A histidine on one of its helices stood out in the site on this EthD family reductase from Cyclobacteriaceae, amid a surface rich in leucine, valine and isoleucine. The binder was a helical miniprotein of 87 residues. Every statement about binding here was inferred from computed structures, and nothing was measured.

Target sequence: MKKGMIKLSVLYPNVDDATFNMDYYCDHHLPLVRSLLGDHCKGVEVEKGLAGLPPPDTPAPYIVCGHLFFDSMADLHVSVNANLEQMVGDIPNFTNVQPVVQIAEVVM

Starting binder: NELVEEILEQLKRLARIVKREIRRSPPGSRQRRRLELAYRLLEEAIEDMEEEGELGDRTVLVLFFAYQVLAQVEREDEERRRRRRRR

Here is the predicted structure of the unmutated complex.
Amino acid sequence: MKKGMIKLSVLYPNVDDATFNMDYYCDHHLPLVRSLLGDHCKGVEVEKGLAGLPPPDTPAPYIVCGHLFFDSMADLHVSVNANLEQMVGDIPNFTNVQPVVQIAEVVM
Amino acid sequence: NELVEEILEQLKRLARIVKREIRRSPPGSRQRRRLELAYRLLEEAIEDMEEEGELGDRTVLVLFFAYQVLAQVEREDEERRRRRRRR
């Protein structure tokens, strides 16, 4: 994504007894999010956590990370605020994990 | 501004819902503490928005948190109902 874009990150910590239904997330949740945000959302990136420090057996600190990209804070506000009830309300359908949420500006 | 008024109404509606859920929540519970935090954040956002007349940089995060807390309350309520049906 380009410098100056806004990124909304939703990070699912690898806590004890965490469950995450990846099939639902990819097949239902993300399509719902993209439909609701429409053309305001310029990109989506999703990662599955593989590993953390120290080596060799430390699990990733986040099991899944999702990122939504916007041209501006205005685009984020207009699309996300009105749809949060549906998007956040859907989270219990695929995970018992409370996400960590961050808004950031892309600097390179 | 039409977006500002829409979001202000959303914040106020959520504050009323969260306040109702506080009254329903178990005293001293983690659920109640999170609802109380959500309520304080909603009230602060409402006050700031009414005073400044514009959408604050953190409003989306306040909404996100409030909806997250309410979704968790509904999940926990369903779990309690399922356990009672098992007798």

The binder's third helix lay across the target's Leu76, His77, Leu84, Val88, Val101 and Ile103, while its first helix reached the target's Val78, Asn81 and Glu85. Each mutant was compared with the template, meaning the best design up to that point, and all mutations were in the binder.

The first mutant combined L55A, D57L and A71L. In the binder's loop, Leu55 had rested on the target's His77 and Asp57 had grazed its Met73 and His77; Ala71, in the third helix, had no lasting contact. Binding was predicted to weaken. No reliable placement emerged, so the loss could not be traced to any one mutation.

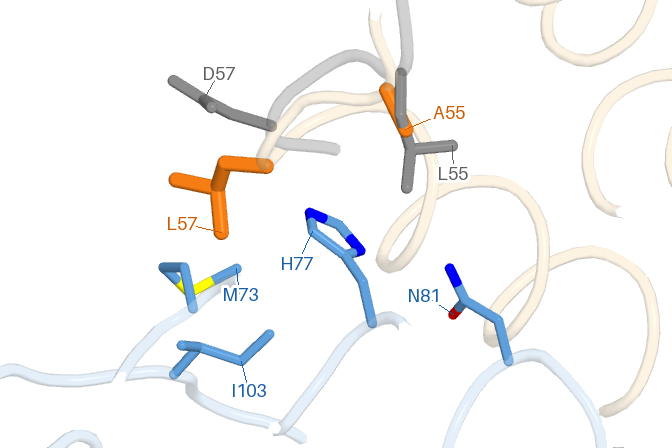
D57L and L55A beside the target's Met73, His77, Asn81 and Ile103, with old side chains in gray, new ones in orange and target residues in blue. In every panel, a dashed line is a polar contact in that particular model; the discussion ignores those that don't recur across predictions.

V60H and Q68L both altered the third helix, where Val60 had sat among the target's Leu76, His77, Val80 and Asn81, and Gln68 had hydrogen-bonded to its Gln98. This was a much poorer predicted binder, with no trustworthy bound arrangement. A polar ring may have crowded valine's niche, though the lost hydrogen bond could also have contributed.

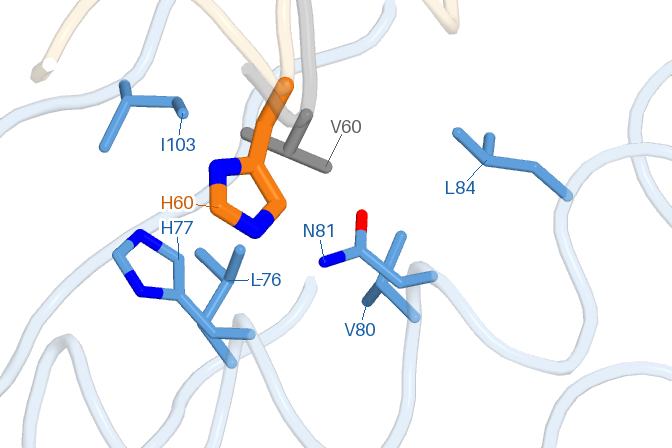
V60H with the target's Leu76, His77, Val80 and Asn81.

Q68W, made alone, replaced that same glutamine, whose only partner had been the target's Gln98. The predicted effect was strongly positive. Trp68 lay against the target's Val88, Gln98 and Pro99, and the binder's Asp57 and Phe64 gained contacts with the target's Met73 and Pro99, respectively. The broad indole ring probably buried enough nonpolar surface to more than repay the hydrogen bond. This mutant became the template.

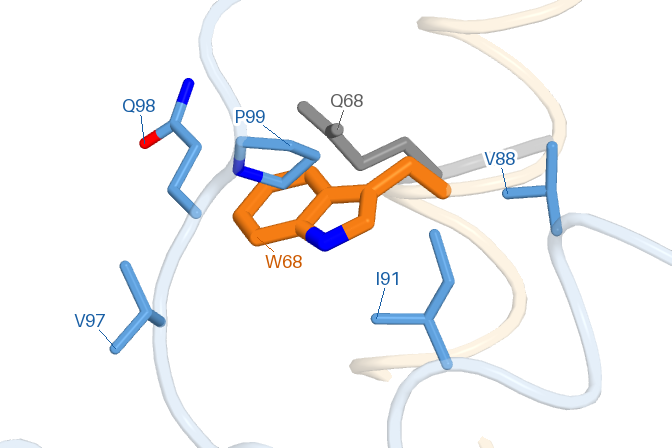
Q68W with the target's Val88, Ile91, Val97, Gln98 and Pro99.

G56A added a methyl group to a loop glycine that had only brushed the target's His77. It gave a better predicted binder and was kept. Ala56 touched the histidine just as faintly, so contacts did not explain the gain; alanine may have restrained the loop by allowing fewer backbone conformations.

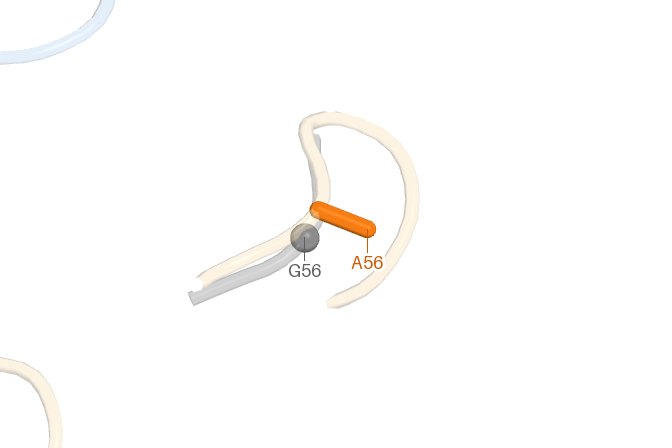
G56A, with no target residue near enough to draw.

E9A and R83A removed charges from the binder's first and third helices, at positions with no persistent target contact. The pair was predicted to weaken binding and was dropped. Neither alanine engaged the target, leaving the result unexplained by the interface.

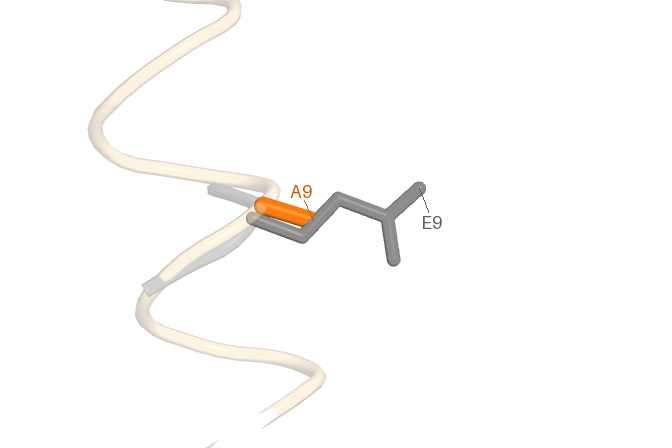
E9A, with no target residue close by.

I7M, L55V and L61V exchanged one hydrophobic side chain for another at each position. Ile7 had leaned on the target's Asn81, Leu55 on its His77, and Leu61 on its strand residues Val101 and Ile103. The predicted effect was negative. Met7 and Val55 kept the old partners, but Val61 no longer reached Ile103, and the binder's Arg75 lost a hydrogen bond to the backbone of the target's Pro92. Valine may have been too short at position 61, although that mutation was not isolated.

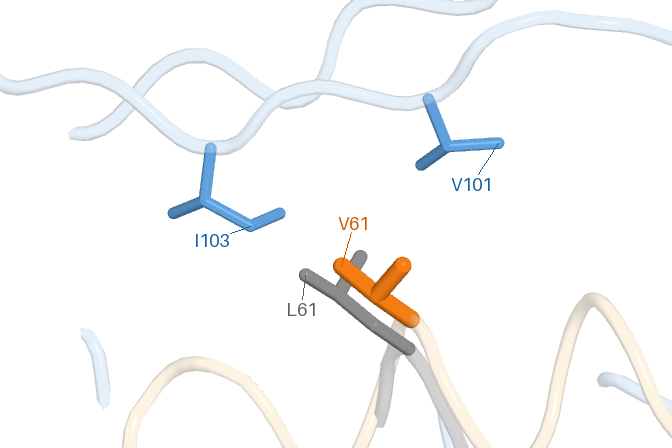
L61V with the target's Val101 and Ile103.

L3T and A56N put polar groups where Leu3, in the first helix, had skimmed the target's His77 and Val78, and Ala56 had skimmed His77. The result was a poorer predicted binder. Thr3 made no steady contact, Asn56 remained peripheral, and the binder's Arg75 came away from the target's Pro92. Plausibly, nonpolar surface had been given up with no hydrogen bond in return.

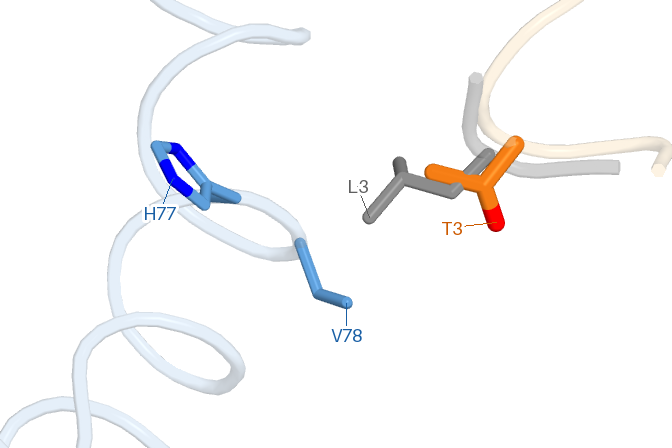
L3T with the target's His77 and Val78.

V60I and L63I introduced isoleucines into the third helix. Val60 had contacted the target's Leu76, Val80, Asn81 and Ile103, and Leu63 its Asn81 and Leu84. Predicted binding weakened. Ile60 picked up the target's His77 and Leu84 but lost Ile103, Ile63 lost Asn81, and the binder's Phe64 parted from the target's Ile91. Together, the altered shapes may have unseated the helix a little.

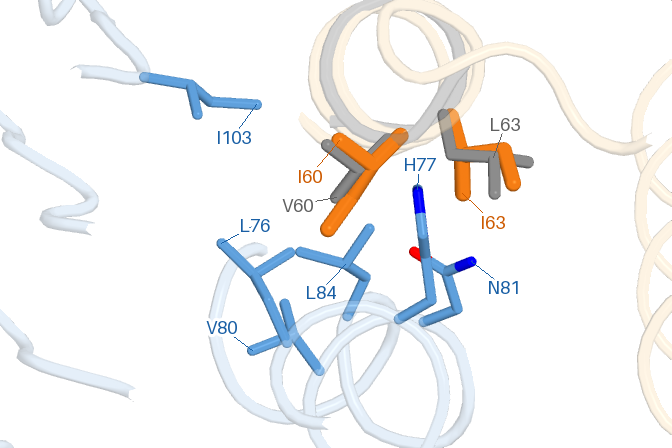
V60I and L63I with the target's Leu76, His77, Val80, Asn81, Leu84 and Ile103.

L55P replaced the loop leucine that rested on the target's His77. Its predicted effect was negative. Pro55 still met the histidine, but the binder's Ile7 lost the target's Asn81, and the binder's Ala71 lost a contact it had acquired with the target's Pro92. Proline's constrained backbone may have shifted how both helices were presented.

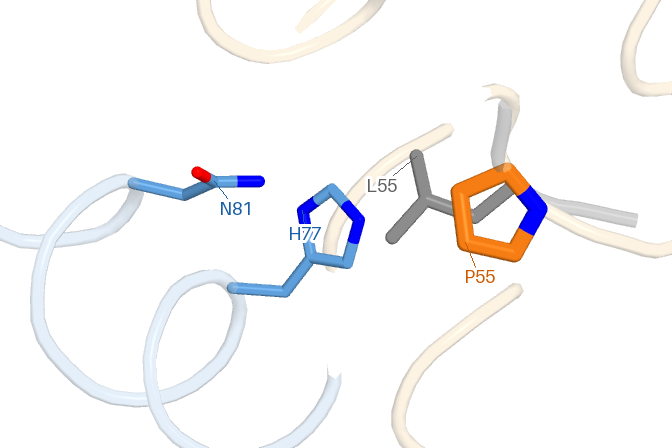
L55P with the target's His77 and Asn81.

L61K and F64L changed the middle of the interface. Leu61 had covered the target's Val101 and Ile103, while Phe64 had nestled among its Val10, Leu84, Val88, Ile91, Pro99 and Val101. The mutant was predicted to weaken binding greatly, and it could not be placed on the target with confidence. A charge against the nonpolar strand and a smaller side chain in the hydrophobic pocket were both likely costs, but they could not be separated.

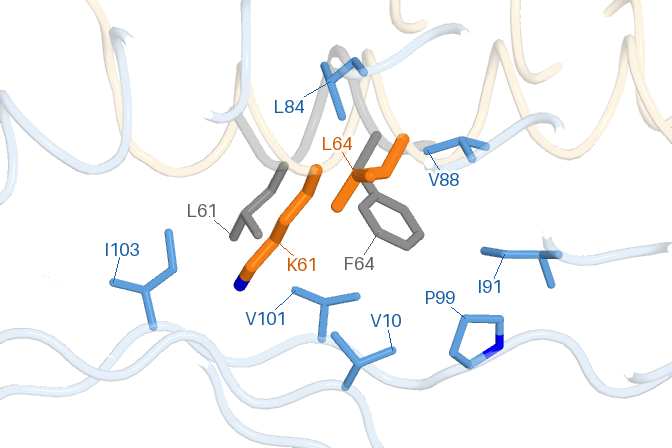
F64L and L61K with the target's Val10, Leu84, Val88, Ile91, Pro99, Val101 and Ile103.

L3Y and I7D were combined with V60I. Leu3 had been at the fringe of the target's His77 and Val78, Ile7 against its Asn81, and Val60 among its Leu76, Val80, Asn81 and Ile103. Predicted binding was about unchanged, so the template stayed. Tyr3 settled onto His77 and Val78, and Asp7 hydrogen-bonded to His77 and Asn81. However, Ile60 retained only Leu76 and Ile103, and the binder's Leu55 left His77. Gains and losses may have cancelled.

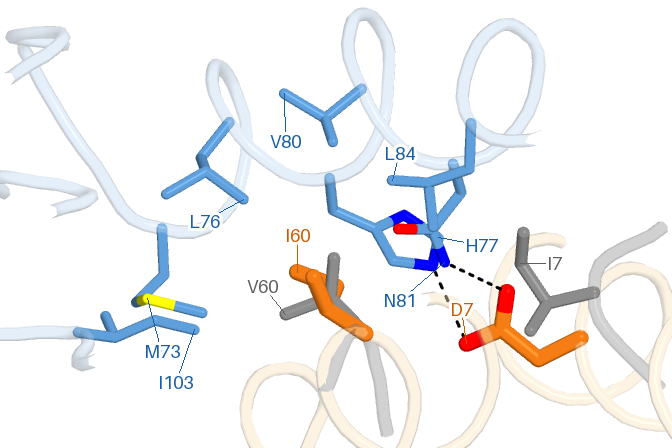
V60I and I7D with the target's Leu76, His77, Val80, Asn81 and Ile103.

L3V and I7T revisited those first-helix positions, facing the target's His77, Val78 and Asn81, together with F65Q, where phenylalanine had hardly reached the target's Gln98. The combination was predicted to strengthen binding and became the template. Val3 fitted against His77 and Val78, Thr7 hydrogen-bonded to Asn81, and Gln65 stayed marginal. The binder's Val60 and Phe64 lost the target's Asn81 and Leu84, respectively. A hydroxyl likely suited the asparagine's amide better than a hydrocarbon had, though the credit belonged to the set as a whole.

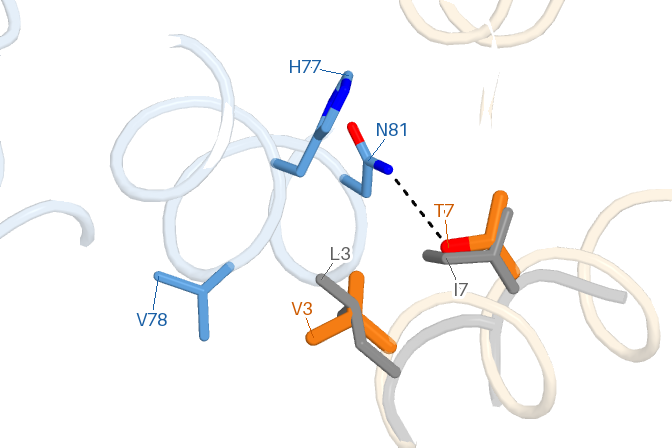
L3V and I7T with the target's His77, Val78 and Asn81.

V60P and A71N came next. Val60 had been touching the target's Leu76, Val80 and Ile103, and Ala71 its Pro92. This was a better predicted binder, and both mutations were carried forward. Pro60 contacted Leu76, His77 and Ile103, whereas Asn71 only grazed the target's Val88 and Gly89. The binder's Phe64 regained the target's Leu84 and lost its Val10. Position 60 lay in the first turn of the helix, where proline is often tolerated, and the compact ring may have suited the niche. Neither mutation was tested alone.

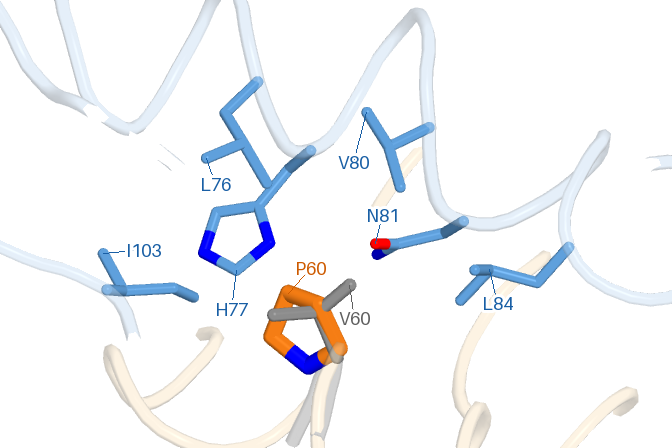
V60P with the target's Leu76, His77, Val80 and Ile103.

R75A shortened a third-helix arginine that lay against the target's Pro92. The predicted effect was about neutral, and the template was retained. Ala75 had no stable contact, suggesting that this edge interaction had contributed little.

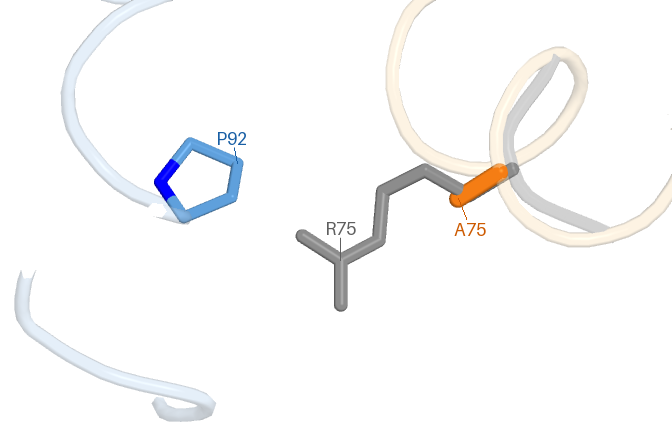
R75A with the target's Pro92.

R24K swapped one positive side chain for another at a first-helix position with no steady target partner. Predicted binding hardly moved, and the mutation was not kept. Lys24 likewise stayed off the interface, with the charge preserved.

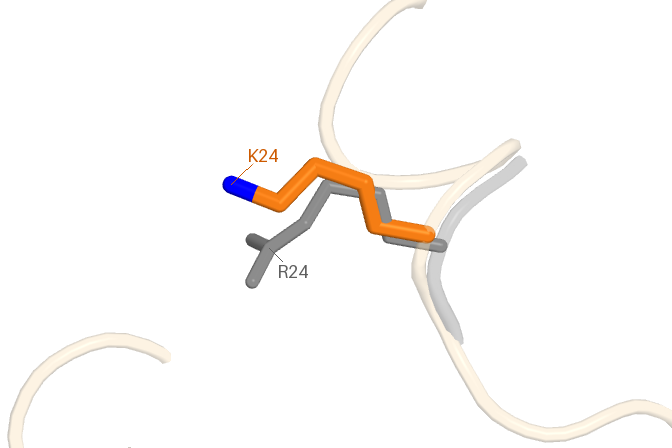
R24K, with no target residue in drawing range.

R23A and R58S removed arginines from the first and third helices, neither in regular contact with the target. The mutant was neither a better nor a poorer predicted binder and was set aside. The replacements made no steady contacts either, so these charges appeared dispensable.

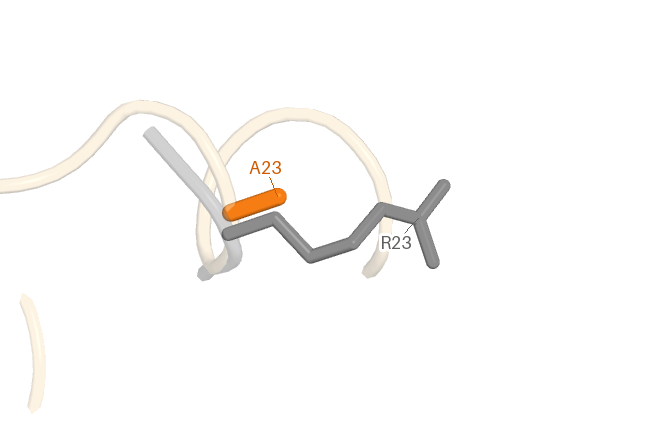
R23A, with no target residue nearby.

E74D trimmed a third-helix glutamate that had no consistent partner on the target. Binding was predicted to stay much the same, and the template stood. Asp74 kept the negative charge and also remained unengaged, which probably explained the indifference.

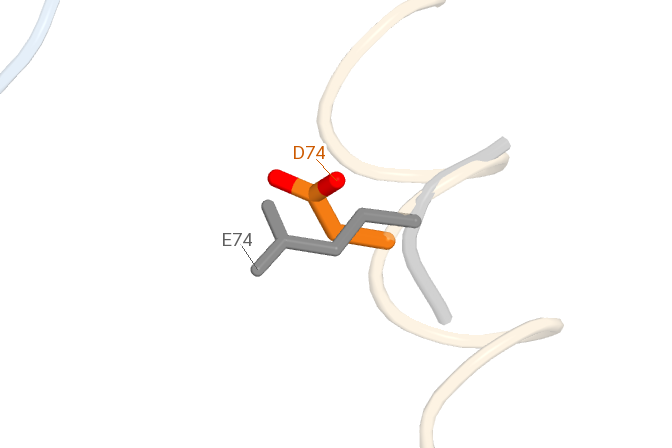
E74D, with no target residue close enough to show.

T7Y, Q65T and N71Q were made together. Thr7 had hydrogen-bonded to the target's Asn81, Gln65 had brushed its Gln98, and Asn71 its Val88 and Gly89. The predicted effect was strongly negative. Tyr7 hydrogen-bonded to the target's His77 and lay against it and Asn81, Gln71 met the target's Gly89 and Pro92, and Thr65 had no steady contact. The binder's Gln10 and Phe64 also gained interactions, but its Val3 lost the target's His77 and Val78, and its Leu63 lost Asn81. The bulky tyrosine may have pushed the first helix aside, though the other mutations could share the blame. New contacts had not guaranteed a better prediction.

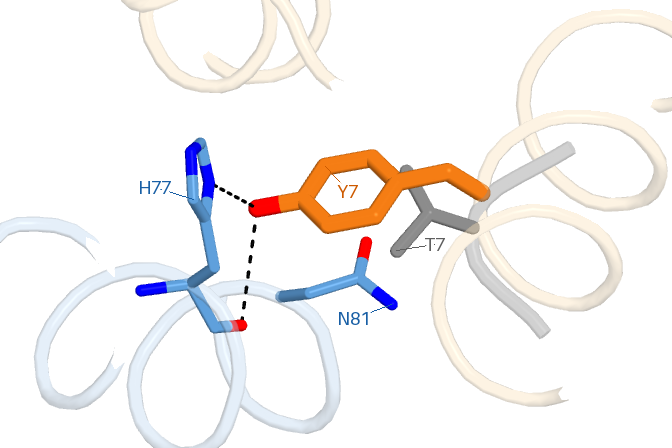
T7Y with the target's His77 and Asn81.

The best design overall was the template that arose from V60P and A71N, carrying also L3V, I7T, G56A, F65Q and Q68W. It was a far better predicted binder than the start, with a confidently modelled interface.

Final binder: NEVVEETLEQLKRLARIVKREIRRSPPGSRQRRRLELAYRLLEEAIEDMEEEGELADRTPLVLFQAYWVLNQVEREDEERRRRRRRR

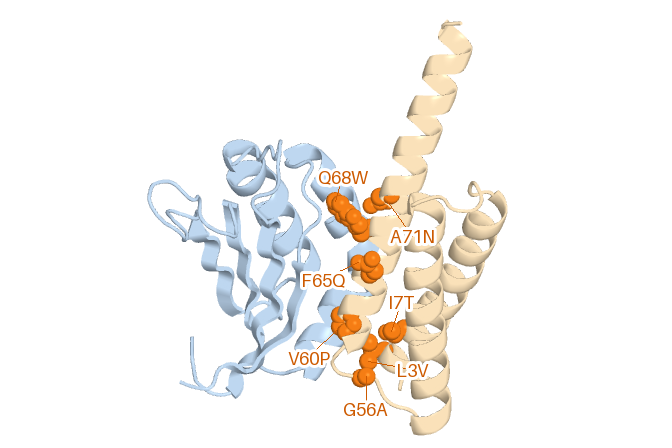
The whole final complex, with the target in pale blue, the binder in pale orange and side chains that differ from the start as orange spheres.

Taken together, the predictions favored a hydrophobic, aromatic face on the binder's third helix. The clearest evidence was for tryptophan at position 68, which finally spanned the target's Val88, Ile91, Val97, Gln98 and Pro99. Beside it, the best design kept Phe64 in the pocket between the target's Leu84 and Val101, Leu61 on the target's strand, and Leu63 and Tyr67 against the target's Leu84.

Around the target's His77, the predictions favored compact binder residues: valine at position 3, proline at 60, and a loop with leucine at 55 and alanine at 56. The target's Asn81 was served by hydrogen bonds from the binder's Thr7 and Gln10. Binder positions 23, 24, 58, 74 and 75 tolerated the substitutions tried. The predictions argued against proline at 55 and, less certainly because these came in combinations, against a charged or shortened residue at 61, a smaller one at 64, histidine at 60 and a bulky aromatic at 7.